Antibody design against archaeal CutA

The divalent-cation tolerance protein CutA, from a Candidatus Aenigmatarchaeota archaeon, presents a chemically mixed site. Aromatic and aliphatic side chains lie among charged groups and exposed backbone, spread over helices, strands and loops. A binder has to cover nonpolar surface while compensating the polar groups it takes away from water.

The target sequence, possibly one domain of the protein, is: MPKMLMVYITFPSKKDAEKIAKMLIERKIAACCNIFSIKSLYWWGGKIENTKEVVMIVKTLKSKANNLINFIKNNHPYTVPFIGVINVEVNKEYFKWAKNTLK

The starting antibody Fv is: VH: EVQLVQSGAEVKKPGDSLKISCKGSGYSFTNYYIGWVRQKPGKGLEWMGIILPFNLEIRYSPSSLGQVSISVDKSISTAYLQWSSLKASDTAMYYCARGGEFKPHEREPSYFEYWGQGTLVTVSS VL: QSVLTQPPSVSAAPGQKVTISCSGSNSILGGFGVSWYQQLPETAPKLLIYENNKRPSGIPDRFSGSKSGTSATLGITGLQTGDEADYYCGTLAFINKRHVFGTGTKVTVL

Backbone model:
């Protein structure tokens, strides 16, 4: 099965995620962006923080990874955004669509 | 009390090197952005660049990139702005300014809360 | 372009209200909050407003801020002679995360 990337990125709001997603799609860096709300728990300042965040999962090709990471670093509203790259195996029909879309 | 104390005024000639300083006190130096802002005679404020001491990430304005260097020495809570070769057009007042606090999972702060007194740099033949 | 535009000057009598506009493109104002700074003659800038409408401790409530779309406004009520200064807006531009200051506005108290 051909391989693609799923890149997991968190945002402070859906509005921020949608703005970035549109730019990634327009620039042919992302084939698709999935966006959904989450709750995040983590240590900060000696306490467990509980915040609302939004996840964007970018589905793209390995050849787009550097452009994607650089774009997010330069345009993300967080100081240090999480950018998690996941290698996935995908069905050929989806891969072909994604490859044609990102030409 | 949060203070930013800058080094004294400088009179220089074109081609001279220069390093000016900004010492922060009264806060956790590593956790706050430090920006450099210049003001040419009779002109407005112009952002030059910013550094986060926490991770030493630096961003420059387009006009400052390749023209100056921004750095910090965390052991003495001091930020620096440095030229290898001054030009007459570098004559200006230079301010350091403390941005907001770095926090994970929050927007980067978009403001400068505390300002140094300024360092006047005069570059003339 | 990559500028925040302000009127060059505004003026009013003591006790009156002035407003100062700050406008820019969505690429500048579309992602982060607006701040406002006062620069009294021969002094460093001082933060008046951050995150569109918040006042730091020690800033009186006669200073107010707002933002709508690609425009922000500083309001000064009860104008005093000590308010005669230059005022700048500022933000962190959405694109490439560069700080930007406005062109500046001189407030004159008549």
């Amino acid at each position: 099965m051909p391989k693609m990337l799923m890149v997991y990125i968190t945002f402070p709001s859906k509005k921020d995620a949608e703005k970035i997603a549109k730019m990634l799609i327009e620039r042919k860096i992302a084939a698709c962006c999935n966006i959904f709300s989450i709750k995040s728990l983590y240590w900060w300042g000696g306490k467990i923080e509980n915040t609302k965040e939004v996840v964007m999962i970018v589905k793209t090709l390995k050849s787009k990874a550097n452009n994607l990471i650089n774009f997010i670093k330069n345009n993300h509203p967080y100081t240090v955004p999480f950018i998690g790259v996941i290698n996935v195996e995908v069905n050929k029909e989806y891969f072909k669509w994604a490859k044609n879309t990102l030409k | 009390e949060v203070q930013l104390v800058q080094s004294g005024a400088e009179v220089k000639k074109p081609g001279d090197s220069l390093k000016i300083s900004c010492k922060g006190s009264g806060y956790s130096f590593t956790n706050y952005y430090i920006g450099w802002v210049r003001q040419k005679p009779g002109k407005g404020l112009e952002w030059m660049g910013i550094i986060l001491p926490f991770n030493l990430e630096i961003r420059y304005s387009p006009s400052s990139l390749g023209q100056v260097s921004i750095s910090v020495d965390k052991s003495i809570s001091t930020a620096y702005l440095q030229w290898s070769s001054l030009k007459a057009s570098d004559t200006a007042m230079y301010y350091c300014a403390r941005g907001g606090e770095f926090k994970p999972h929050e927007r980067e702060p978009s403001y400068f809360e505390y300002w140094g007194q300024g360092t006047l740099v005069t570059v003339s033949s | 372009q990559s500028v925040l535009t302000q009127p060059p000057s505004v003026s009013a009598a003591p006790g009156q209200k002035v407003t100062i506009s700050c406008s820019g493109s969505n690429s500048i104002l579309g992602g982060f909050g607006v701040s406002w700074y006062q620069q009294l003659p021969e002094t460093a800038p001082k933060l008046l407003i951050y995150e569109n409408n918040k006042r730091p401790s020690g800033i009186p409530d006669r200073f107010s801020g707002s933002k709508s779309g690609t425009s922000a406004t500083l309001g000064i009520t009860g104008l005093q002679t000590g308010d005669e200064a230059d005022y700048y807006c500022g933000t962190l531009a959405f694109i490439n995360k560069r700080h930007v200051f406005g062109t500046g506005t001189k407030v004159t108290v008549l």

All structures and outcomes here are computed with a structural model, so they are plausible predictions that no experiment has checked. Binder residues carry H: or L: for the heavy or light chain, and target residues have no prefix. Numbering runs sequentially along each chain and follows no antibody scheme. Each variant is compared with its parent, the best design up to that point.

1. H:F102G removes a CDR-H3 ring that rests against W44 and T79. The variant is inferior by the score, and the parent stays. The model cannot place it reliably on the target. Glycine probably gives up useful nonpolar contact, and it may also loosen the loop.

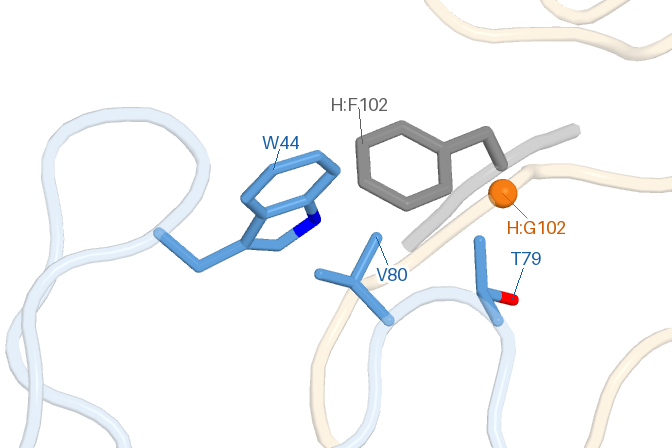
H:F102G near W44, T79 and V80, with the old side chain in gray, the new residue in orange and target residues in blue. The close-ups each come from a single predicted structure, whose polar contacts are dashed; the discussion ignores those that don't recur across predictions.

2. H:R107T replaces the CDR-H3 arginine that forms a salt bridge with D16. By the score the result is inferior, so arginine remains. No dependable binding geometry emerges, but threonine is short and neutral, which makes loss of the charge pair a likely cause.

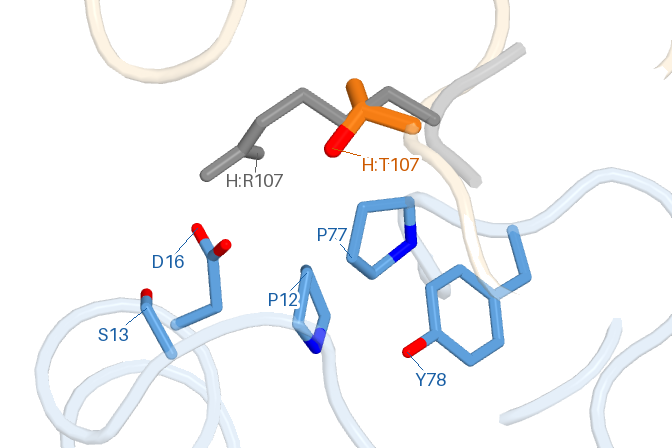
H:R107T with P12, S13, D16, P77 and Y78.

3. H:H105M and H:R107V in CDR-H3 are combined with L:N96Q and L:K97L in CDR-L3. In the parent, H:H105 lies against Y42 and E53, H:R107 pairs with D16, and L:N96 makes backbone hydrogen bonds with N74 and N75. L:K97 runs along N74, N75 and H76 and hydrogen-bonds to the backbone of H76 and Y78. This combination is far inferior by the score and is dropped. Its position on the target is uncertain. Losing several polar groups at once may be responsible, though no single mutation can be blamed.

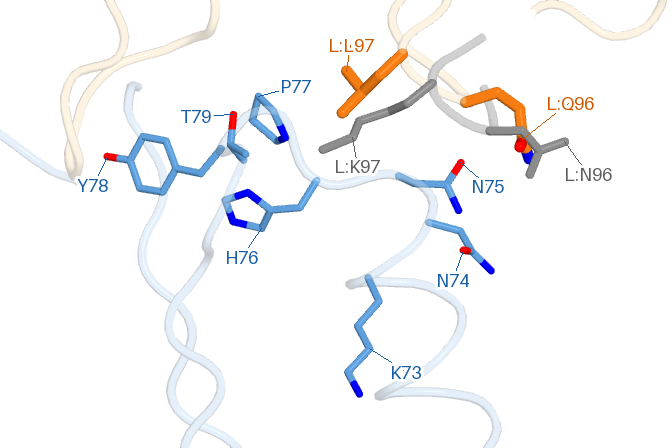
L:K97L and L:N96Q beside the target segment from K73 to T79.

4. H:P104I changes a CDR-H3 proline that touches W44. The variant is superior by the score and becomes the parent. Isoleucine keeps the W44 contact and also reaches Y42 and V80. Its branched hydrocarbon probably fills this nonpolar patch more fully, and release of the proline backbone constraint could contribute.

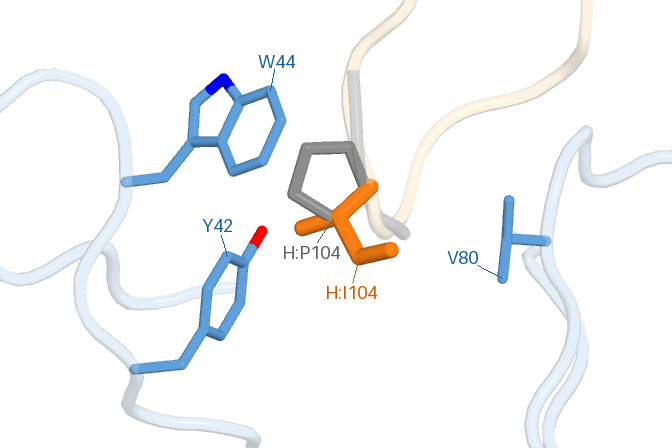
H:P104I with Y42, W44 and V80.

5. H:Y33F, H:F102L, H:I104R and L:F94L are made together. In CDR-H1, H:Y33 touches and hydrogen-bonds to T79. H:F102 now meets W44, T79 and V80, H:I104 covers Y42, W44 and V80, and L:F94 in CDR-L3 lies on the helical residues K19, I20 and M23. The score rates this set far inferior, and the parent is kept. No credible complex is obtained. A charge in the nonpolar patch and the loss of two aromatic rings are plausible costs, but their effects cannot be separated.

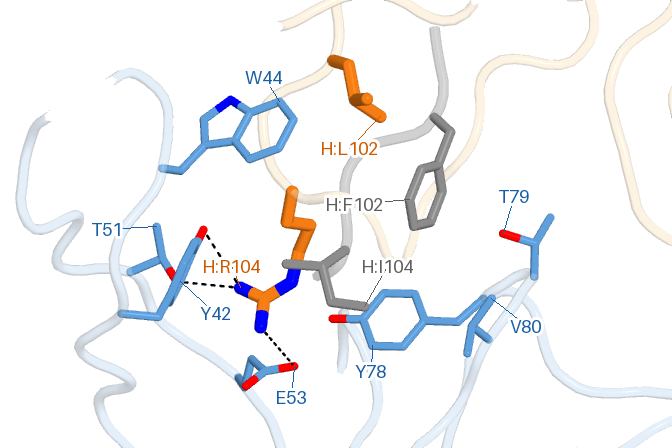
H:I104R and H:F102L with target residues including Y42, W44, T79 and V80.

6. H:I104F puts an aromatic ring where isoleucine contacts Y42, W44 and V80. It proves inferior by the score, so isoleucine stays. Phenylalanine retains W44 and V80 but misses Y42. Although H:H105 gains a hydrogen bond to E53, it separates from Y78, while H:F102 loses W44 and L:K97 no longer rests against H76. The larger, flatter side chain appears to displace other parts of the interface.

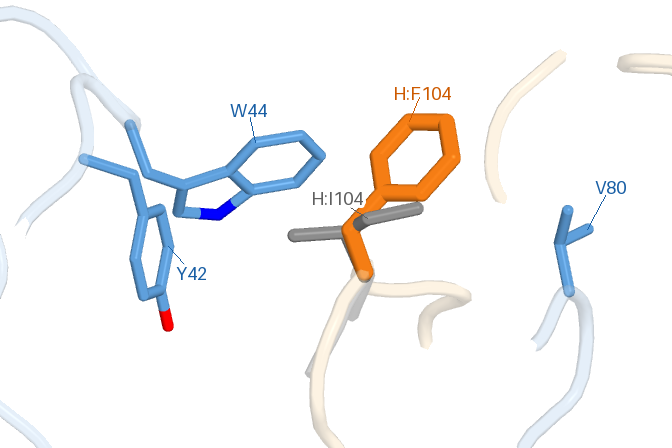
H:I104F with Y42, W44 and V80.

7. H:P109S alters a CDR-H3 proline that has no persistent contact with the target. The variant is level with the parent by the score and is not adopted. Serine also stays clear of the target, and the result suggests that the loop does not depend on proline's rigidity here.

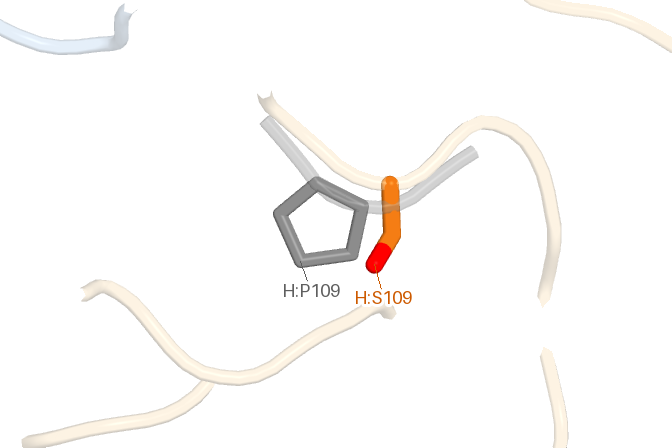
H:P109S, with no target residue near enough to show.

8. L:L29F enlarges a CDR-L1 residue that makes no regular target contact. By the score little changes, and the parent stands. Phenylalanine grazes K19, while neighboring L:G30 loses its backbone hydrogen bond to that residue. The two changes may offset each other, or both may matter little.

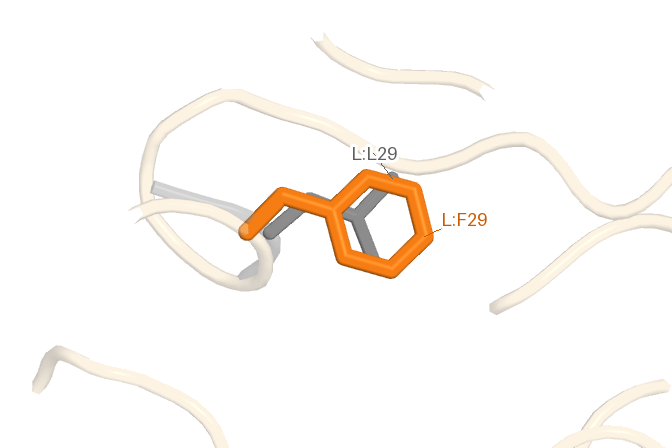
L:L29F, with no target residue within drawing range.

9. L:K97F replaces the lysine that lies against N75 and H76 and hydrogen-bonds to the backbone of H76 and Y78. This single mutation is far inferior by the score, and lysine is retained. The model finds no trustworthy arrangement of the complex. A phenyl ring cannot donate hydrogen bonds, so it probably leaves the target's backbone carbonyls without a partner and may crowd them as well.

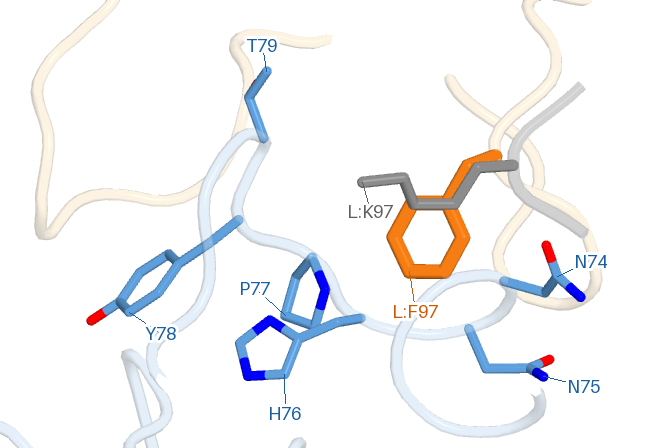
L:K97F beside the target segment from N74 to T79.

10. H:L52G in CDR-H2 accompanies L:G31Q in CDR-L1 and L:A93G and L:I95L in CDR-L3. Beforehand, H:L52 only brushes T79, L:G31 has marginal contact with K19, L:A93 has no lasting contact, and L:I95 sits against M23. The combination is superior by the score, and all four mutations pass into the new parent. L:Q31 hydrogen-bonds to D16, L:L95 keeps the M23 contact, and neither new glycine engages the target. The hydrogen bonds from H:Y33 to T79 and from L:G30 to K19 disappear. The new bond or a change in loop shape could explain the gain, but this variant isolates neither.

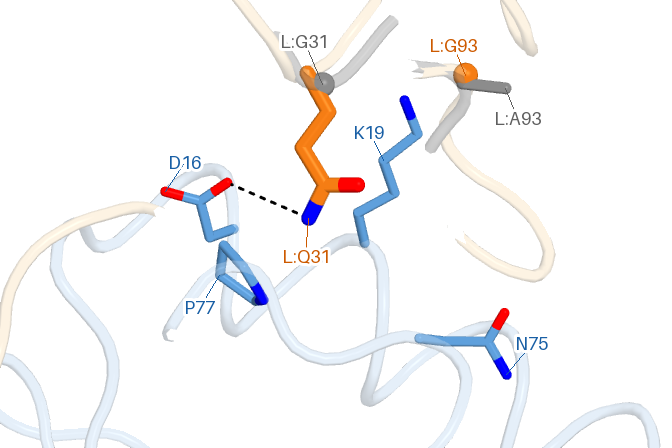
L:G31Q and L:A93G with D16, K19, N75 and P77.

11. L:Q31E turns the amide that hydrogen-bonds to D16 into a carboxylate. The two designs are comparable by the score, so glutamine stays. Glutamate lies against K15 and D16 without that bond. The bond may therefore be worth little, or the nearby positive charge of K15 may compensate.

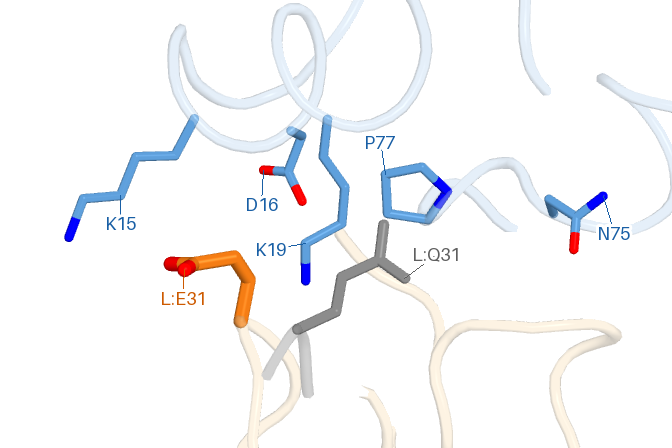
L:Q31E with target residues including K15, D16 and K19.

12. L:K97R exchanges one cation for another where lysine touches H76 and bonds to the backbone of H76 and Y78. Arginine is inferior by the score and is not kept. Its contacts move along the target: it hydrogen-bonds to the K73 backbone, lies against N74, and forms a bond from its own backbone to that of N74. Charge alone seems insufficient, and lysine's length and compact tip probably suit the original carbonyls better.

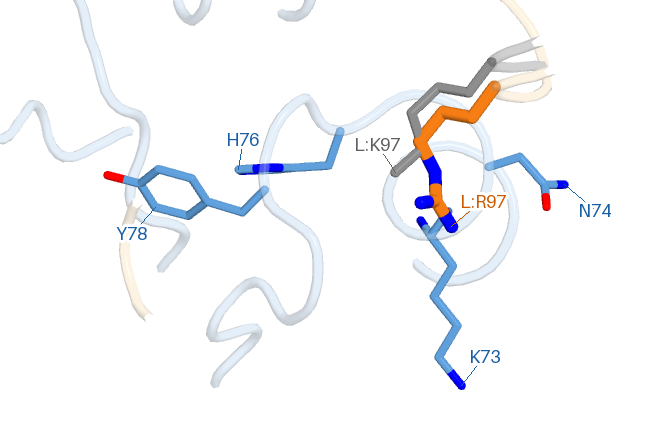
L:K97R with K73, N74, H76 and Y78.

13. H:I104Y introduces a phenol at the position that covers Y42, W44 and V80. By the score it is far inferior, leaving the parent unchanged. Tyrosine holds only V80, while H:F102 again loses W44 and H:H105 loses Y78. As with phenylalanine, the ring probably fits poorly, and the hydroxyl may add a cost in nonpolar surroundings.

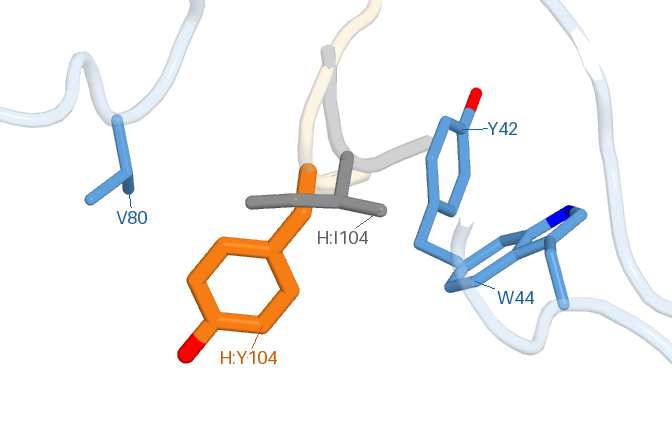
H:I104Y with Y42, W44 and V80.

14. H:H105A trims a histidine that contacts Y42, E53 and Y78. The score marks the variant as inferior, and histidine remains. Alanine still touches both tyrosines but no longer reaches E53. The imidazole likely helps by filling this space and offering a polar edge to the carboxylate.

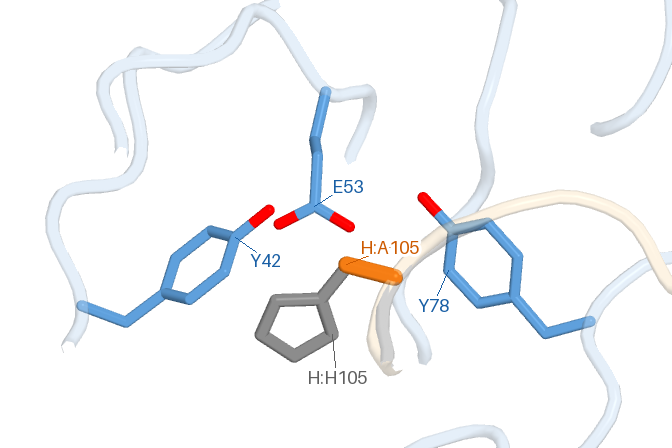
H:H105A with Y42, E53 and Y78.

15. H:Y33N, H:F102L, L:G30A and L:N96S come as a set. In the parent, H:Y33 rests on T79, H:F102 spans W44, T79 and V80, L:G30 skims K19, and L:N96 has a backbone hydrogen bond with N75. The set is inferior by the score and is discarded. H:N33 and L:A30 make no sustained contact, H:L102 keeps only T79, and L:S96 just brushes N74 and N75. Thinner contact overall is the likely cause. The loss at H:102 is consistent with variant 1, although its share here is unknown.

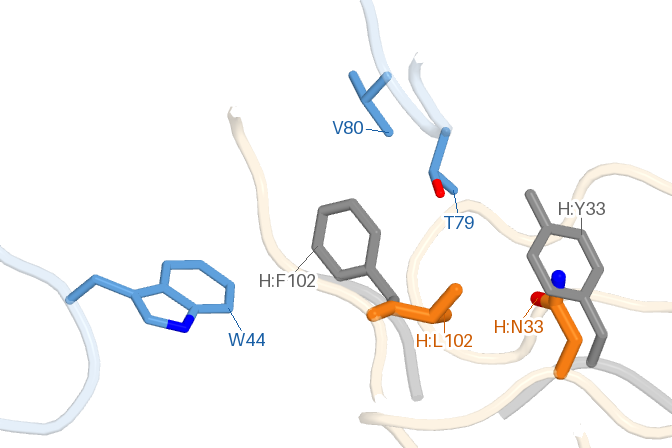
H:F102L and H:Y33N with W44, T79 and V80.

16. H:Y33E substitutes an acid for the CDR-H1 tyrosine that rests on T79. This variant is superior by the score and takes over as parent. Glutamate itself hardly reaches T79, but H:E108 now settles against that residue. Removing the ring may let CDR-H3 sit closer, while the contacts show no direct role for the new charge.

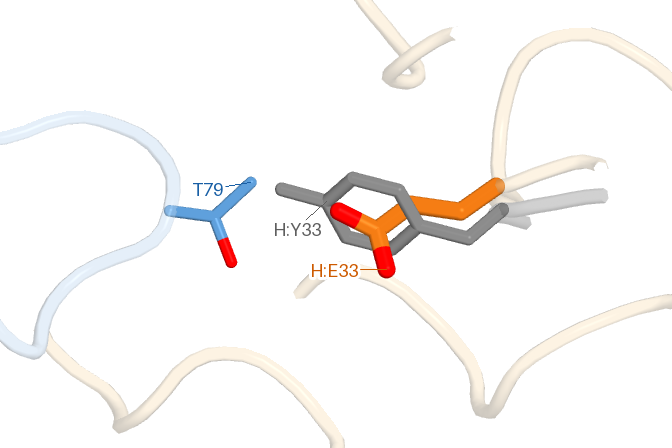
H:Y33E with T79.

The best design overall is variant 16: VH: EVQLVQSGAEVKKPGDSLKISCKGSGYSFTNYEIGWVRQKPGKGLEWMGIIGPFNLEIRYSPSSLGQVSISVDKSISTAYLQWSSLKASDTAMYYCARGGEFKIHEREPSYFEYWGQGTLVTVSS VL: QSVLTQPPSVSAAPGQKVTISCSGSNSILGQFGVSWYQQLPETAPKLLIYENNKRPSGIPDRFSGSKSGTSATLGITGLQTGDEADYYCGTLGFLNKRHVFGTGTKVTVL

It carries H:Y33E, H:L52G, H:P104I, L:G31Q, L:A93G and L:I95L. It is far superior to the starting Fv by the score, although confidence in its predicted interface is only moderate.

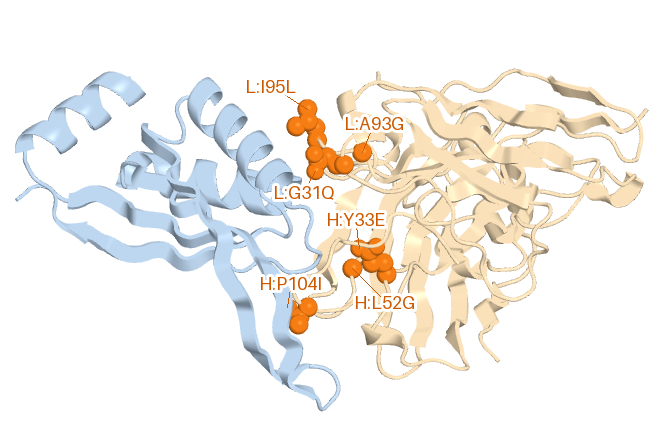
The final complex, with the target in pale blue, the binder in pale orange and side chains that differ from the start as orange spheres.

The predictions favor a binder whose CDR-H3 closely fits the surface formed by Y42, W44, T79 and V80. That means phenylalanine at H:102, a branched aliphatic side chain such as isoleucine at H:104, and histidine at H:105 reaching toward E53. In the same loop, arginine at H:107 pairs with D16, and H:E108 bonds through its backbone to P77. On the light chain, they favor lysine at L:97 to hydrogen-bond with the backbone of H76 and Y78. L:F94 and L:L95 cover the helix around M23, L:F32 covers P77, and L:N96 bonds with N75, though none of these is tested alone.

At H:33, glutamate is preferred to tyrosine, apparently through an indirect effect, and the single mutations tried at H:109, L:29 and L:31 make little difference. The predictions argue against aromatic rings at H:104, against cutting back the side chains at H:102, H:105 or H:107, and against replacing L:K97, even with arginine.